Biochemist: How does a nanobody grip an acidic patch of helices and loops, where carboxylates needing polar partners lie beside leucines and aromatic rings that favor burial?

Structural biologist: That is the problem posed by this target, a CdiI immunity protein domain-containing protein from Burkholderiaceae. All structures and binding effects here are computational predictions, not experimental measurements.

Biochemist: The target sequence is: MHPNESALNSPSEKEAGLNSDNLPWIHSFETYVDFISYVLLSAPDDFPYEDFLRDDQQMNLDKAFDELRNGLVFVETRVKGAEILSRLKSLLDDSFLAYQEGNESTAAHLLQDFEAAVLRASR

The starting nanobody is: QVKLEESGGGLVQAGGSLRLSCAASGRTSGISNMGWFRQTPGKERELVAAINGSGSSAHYADSVKGRFTISRDNAKSTVYLQMNSLKPEDTAVYYCAATDSSTRRAYWGPGTQVTVSS

Numbering runs sequentially along each chain, without an antibody scheme. How do the two meet?

Structural biologist: The binder's CDR1 and CDR2 gather around the target's Leu41 and the loop carrying Asp46. CDR3 reaches the target's Trp25, Tyr38 and Glu50, while the framework lies against the helix bearing Gln112. This design is the current lead to begin with.

Biochemist: What does Ser57Tyr, in CDR2, do to the binder's affinity?

Structural biologist: It lowers predicted affinity. Ser57 hydrogen-bonds to the target's Asp46, whereas tyrosine bonds to the target's Glu104 instead, and the binder's Arg105 loses its salt bridge to the target's Asp34. A short side chain seems better placed to serve Asp46, so serine stays.

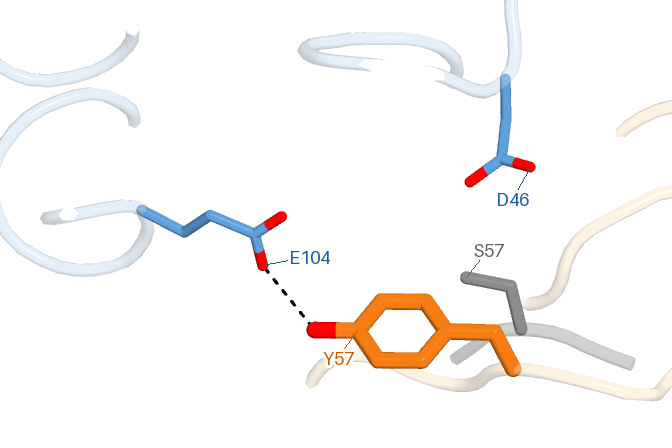
Ser57Tyr beside the target's Asp46 and Glu104, with the old side chain gray, the new one orange and target residues blue. Only one of the repeated predictions is pictured each time, with dashes for its possible hydrogen bonds; only those that persist from model to model count as bonds in the text.

Biochemist: How should Gly30Ser, in CDR1, rank against the current lead?

Structural biologist: Above it in predicted binding, so this mutant becomes the current lead. Neither residue has a lasting contact with the target, although the binder's Arg105 now rests against the target's Thr31. Serine might restrict a flexible loop, but the contacts don't really explain the gain.

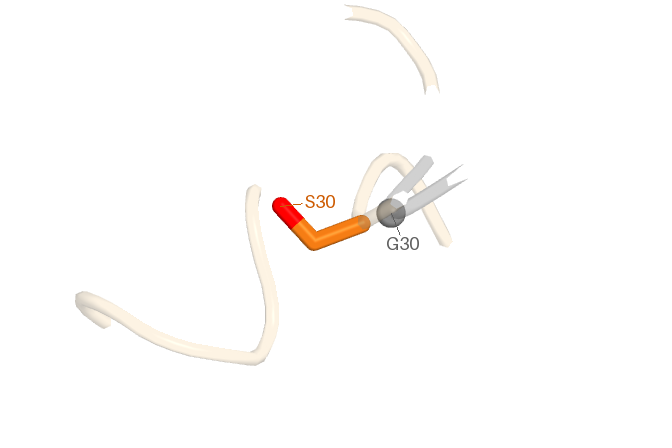
Gly30Ser, with no target residue near enough to be drawn.

Biochemist: Does Asn33Ser, also in CDR1, make the binder stickier?

Structural biologist: No, the prediction is far less sticky. Asn33 lies against the target's Leu41 and hydrogen-bonds to Ser42 and to the backbone of Leu41 and Asp46. Serine keeps only the packing. Its hydroxyl probably cannot stand in for a longer amide with separate donor and acceptor groups.

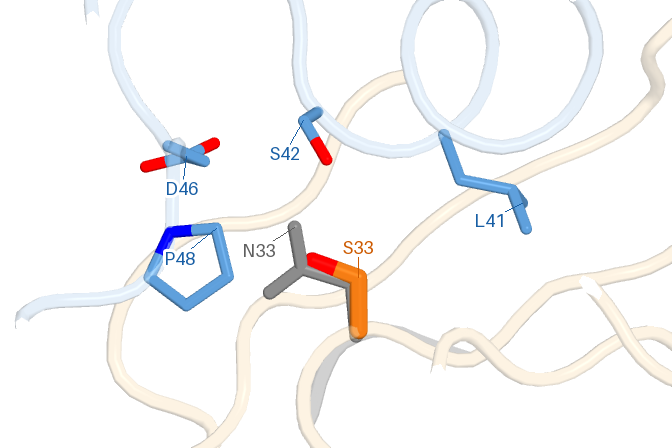
Asn33Ser among the target's Leu41, Ser42, Asp46 and Pro48.

Biochemist: What happens to affinity with Asn33Thr?

Structural biologist: Predicted affinity drops sharply. Threonine retains the contact with the target's Leu41 and the bond to the Asp46 backbone, but not those to Ser42 or the Leu41 backbone. The binder's Asn52 also loses its bond to Asp46. Part of the network is apparently not enough.

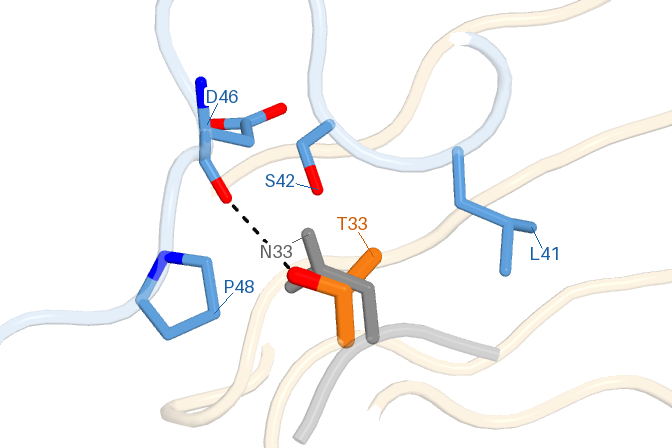
Asn33Thr with the target's Leu41, Ser42, Asp46 and Pro48.

Biochemist: Where does Asn33Gly rank?

Structural biologist: Far below the current lead in modelled binding. Glycine merely grazes the target's Leu41 and makes none of asparagine's hydrogen bonds, and the binder's Asn52 again releases Asp46. Together, these replacements suggest that the amide's reach and geometry matter, and Asn33 stays.

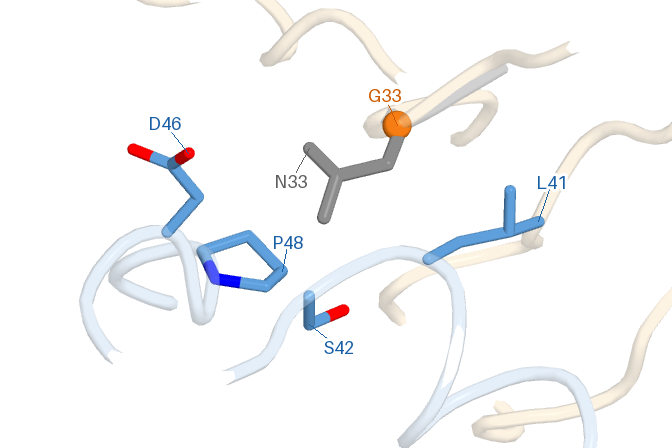
Asn33Gly near the target's Leu41, Ser42, Asp46 and Pro48.

Biochemist: Is the binder stickier with Gly35Val, at the end of CDR1?

Structural biologist: No, it is predicted to be much less sticky. Gly35 only brushes the target's Leu41, and with valine there is no reliable model of the complex. A branched side chain may crowd Leu41 or disturb the nanobody itself, but that is conjecture. Glycine is kept.

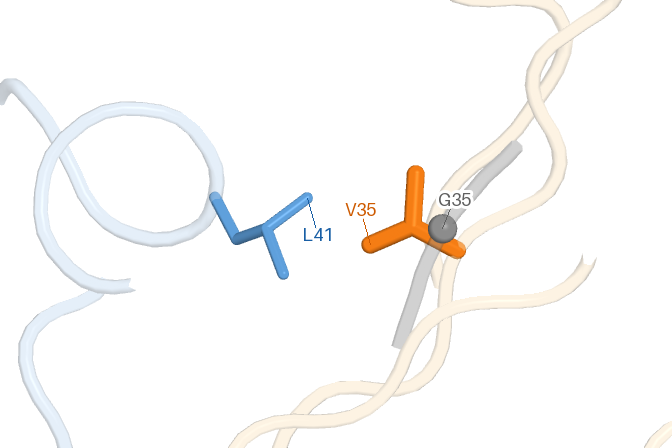
Gly35Val next to the target's Leu41.

Biochemist: What does Asn52Ser+Ser102Lys, spanning CDR2 and CDR3, do to affinity?

Structural biologist: Nothing meaningful; computed affinity holds steady. Ser52 still touches the target's Asp46 but lacks asparagine's hydrogen bond. Lys102 lies against the target's Phe52, as serine does, and gains no salt bridge. Both substitutions may be tolerated, or they may cancel. Neither is carried forward.

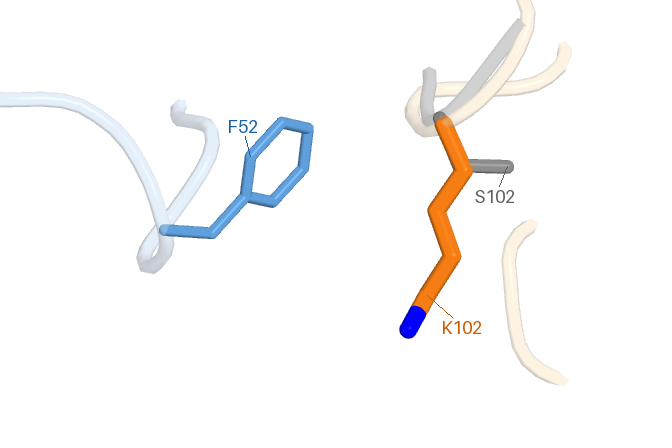
The Ser102Lys substitution beside the target's Phe52.

Biochemist: How does Asn52Gln+Arg104Lys compare with the current lead?

Structural biologist: It ranks lower in predicted binding and is set aside. Gln52 touches the target's Asp46 without hydrogen-bonding to it. In CDR3, Arg104 nestles against the target's Trp25, Phe35, Tyr38 and Met59; lysine keeps the aromatic contacts but loses Met59. Arginine's broad, flat tip may fill that space better, though either substitution could be responsible.

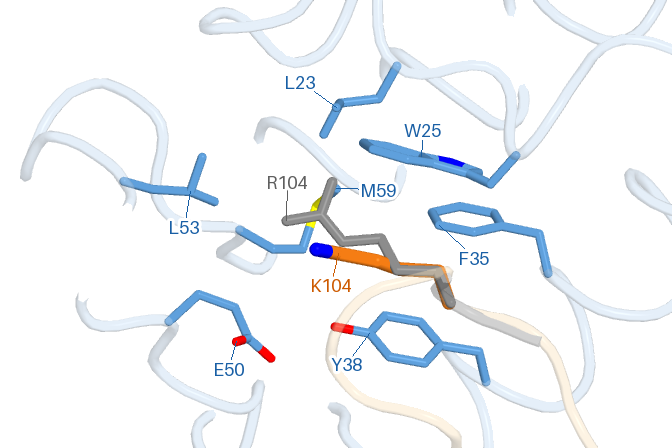
Arg104Lys among target residues including Trp25, Phe35, Tyr38 and Met59.

Biochemist: Does Ser102Pro make the binder stickier?

Structural biologist: Yes, it is predicted to be stickier, and this mutant becomes the current lead. Proline keeps serine's contact with the target's Phe52 and adds a backbone hydrogen bond to Trp25. The binder's Arg104 and His59 gain bonds to the target's Tyr38 and Asp45, respectively, while some contacts go, including the binder's Asn52 bond to Asp46. Proline restricts the backbone and plausibly holds CDR3 in a useful shape.

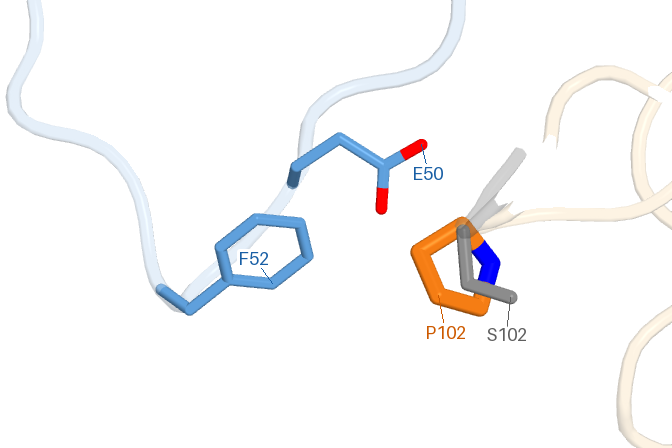
Ser102Pro near the target's Glu50 and Phe52.

Biochemist: What does Ser101Gly, next door, do to affinity?

Structural biologist: It lowers the predicted affinity. Ser101 hydrogen-bonds to the target's Glu50, while glycine only skims Tyr38, Pro48 and Glu50. Among other shifts, the binder's Arg104 loses its bond to Tyr38. Removing the hydroxyl and loosening the loop could both contribute, and the current lead stands.

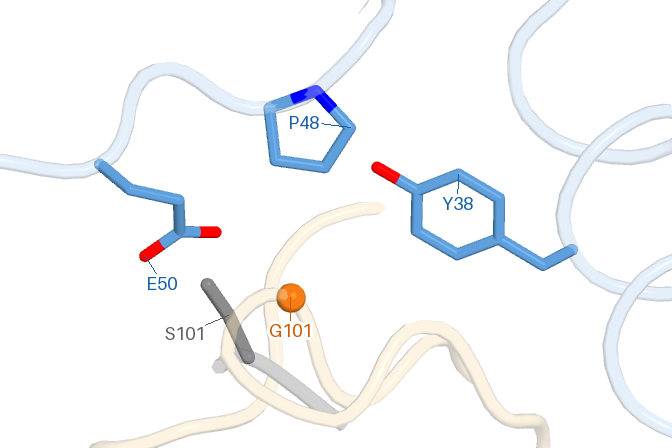
Ser101Gly with the target's Tyr38, Pro48 and Glu50.

Biochemist: How does Ser57Tyr rank now that Ser30 and Pro102 are present?

Structural biologist: Far below the current lead, by prediction. Tyrosine again trades the target's Asp46 for Glu104, and here the binder's His59 also loses its bonds to Asp45 and Asp46. The binder's Asn52 regains its Asp46 bond, evidently without compensating. In both backgrounds, the small serine seems the better fit.

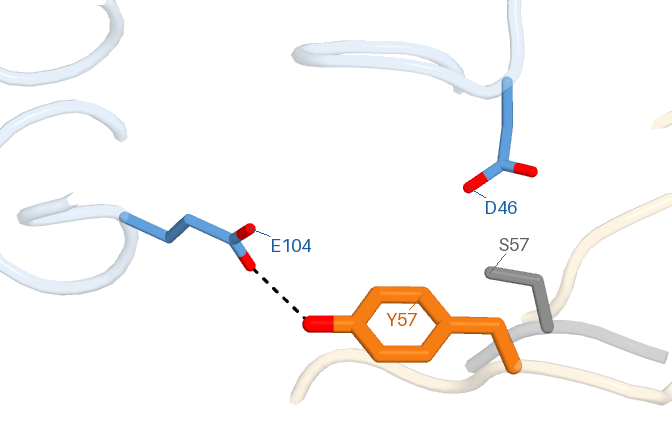
Ser57Tyr in the Ser30 and Pro102 background, with the target's Asp46 and Glu104.

Biochemist: Does Gly35Ile+Arg104Tyr give a stickier binder?

Structural biologist: No, a far less sticky one in the prediction, so it is dropped. In the current lead, Gly35 sits just within reach of the target's Leu41, and Arg104 contacts Trp25, Tyr38 and Met59. The mutant has no trustworthy binding mode to compare. The valine result makes bulk at the binder's position 35 a suspect, but Tyr104 cannot be judged separately.

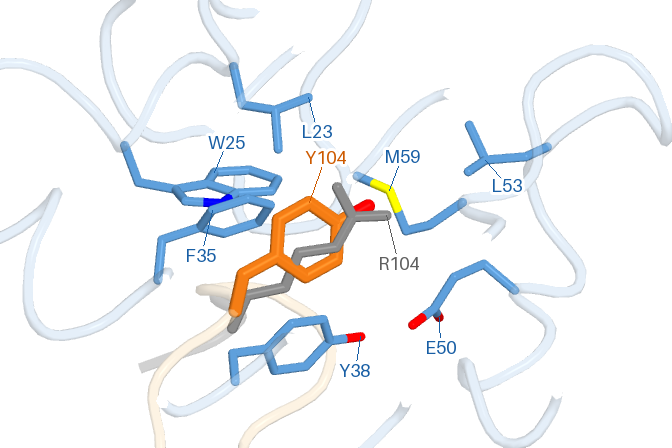
The Arg104Tyr substitution among target residues including Trp25, Phe35, Tyr38 and Met59.

Biochemist: What is the effect of Asn52Asp+Ser101Thr on affinity?

Structural biologist: Predicted affinity stays about the same, and the current lead is unchanged. Threonine preserves serine's hydrogen bond to the target's Glu50. Asp52 touches the target's Asp46, as asparagine does, but brings like charges together. Any repulsion appears to be small or offset by the other substitution.

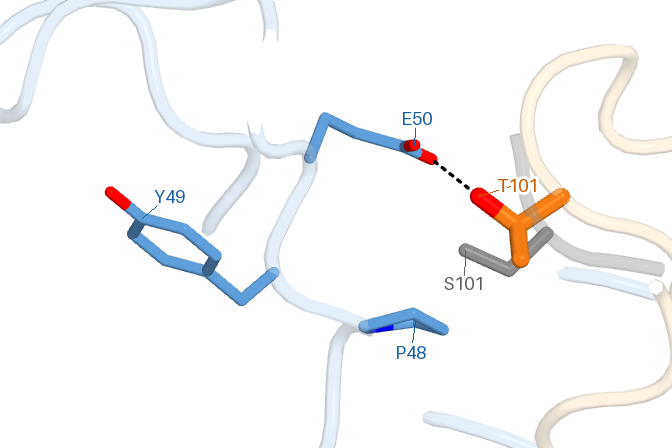
Ser101Thr beside the target's Pro48, Tyr49 and Glu50.

Biochemist: Where should Ser101Arg be ranked?

Structural biologist: Below the current lead in computed binding, so it is not kept. Arginine gives up serine's hydrogen bond to the target's Glu50, leaning on that residue and bonding to the Tyr49 backbone instead. The binder's Ala106 also loses contact with the target's Asp34. No salt bridge forms with Glu50, so opposite charges alone seem insufficient.

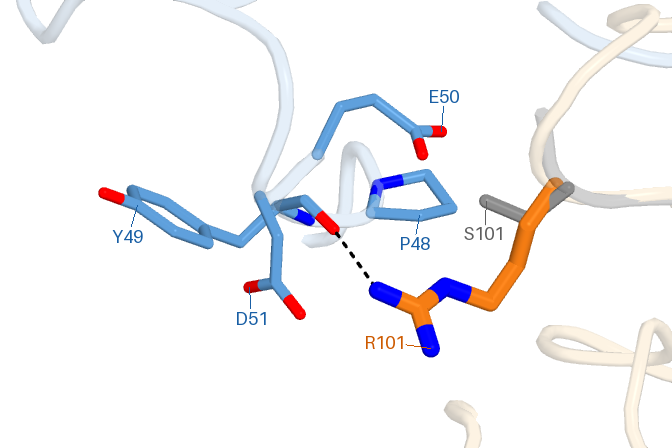
Ser101Arg along the target's Pro48, Tyr49, Glu50 and Asp51.

Biochemist: Does Thr99Trp+Ser101Lys, both in CDR3, make the binder stickier?

Structural biologist: Yes, stickier in the prediction, and it becomes the current lead. Thr99 touches the target's Tyr38 and Leu41; tryptophan leaves Leu41 and spreads across Trp25, Asp34 and Tyr38. Lys101 replaces serine's bond to Glu50 with one to the target's Tyr49 backbone, and lies along Pro48 and Glu50. The binder's Arg104 and Ala106 gain bonds to the target's Leu23 and Asp34, respectively, while its Pro102 loses the bond to Trp25. Lysine's contacts resemble arginine's, so burying the large indole among aromatic rings is a tempting explanation, but neither substitution is tested alone.

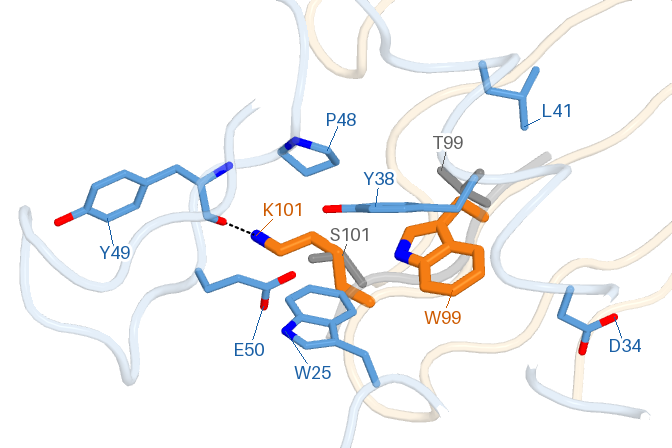
Thr99Trp+Ser101Lys with the target's Trp25, Asp34, Tyr38, Leu41, Pro48, Tyr49 and Glu50.

Biochemist: Which design is best overall?

Structural biologist: The one carrying Gly30Ser+Thr99Trp+Ser101Lys+Ser102Pro. It is predicted to bind far better than the start, with a confidently modelled interface.

Its sequence is: QVKLEESGGGLVQAGGSLRLSCAASGRTSSISNMGWFRQTPGKERELVAAINGSGSSAHYADSVKGRFTISRDNAKSTVYLQMNSLKPEDTAVYYCAAWDKPTRRAYWGPGTQVTVSS

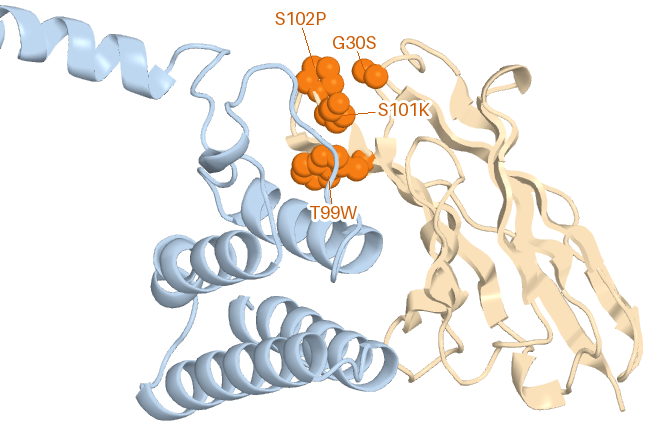
The final complex, with the target pale blue, the binder pale orange and side chains that differ from the start as orange spheres.

Biochemist: What does this target want from a binder?

Structural biologist: The predictions favor precise polar contacts around the target's Leu41, Ser42 and Asp46, supplied by the binder's Asn33 amide, small Ser57 and His59. In CDR3 they favor proline at 102 and the combination of Trp99, against the target's Trp25 and Tyr38, with Lys101 along its loop. The binder's Arg104 adds to that aromatic contact and its Arg105 pairs with the target's Asp34. Ser30 is preferred without a clear contact to explain it.

The framework contributes too, though it is untested by substitution: the binder's Phe37 covers the target's Leu40 and Leu41, and its Glu44 and Arg45 form salt bridges with the target's Arg120 and Glu115, respectively. The binder's position 52 looks comparatively forgiving, judging only from paired substitutions. The predictions argue against shortening Asn33, branched bulk at 35, tyrosine at 57, and glycine or arginine at 101, and they give no reason to add positive charge simply because the surface is acidic.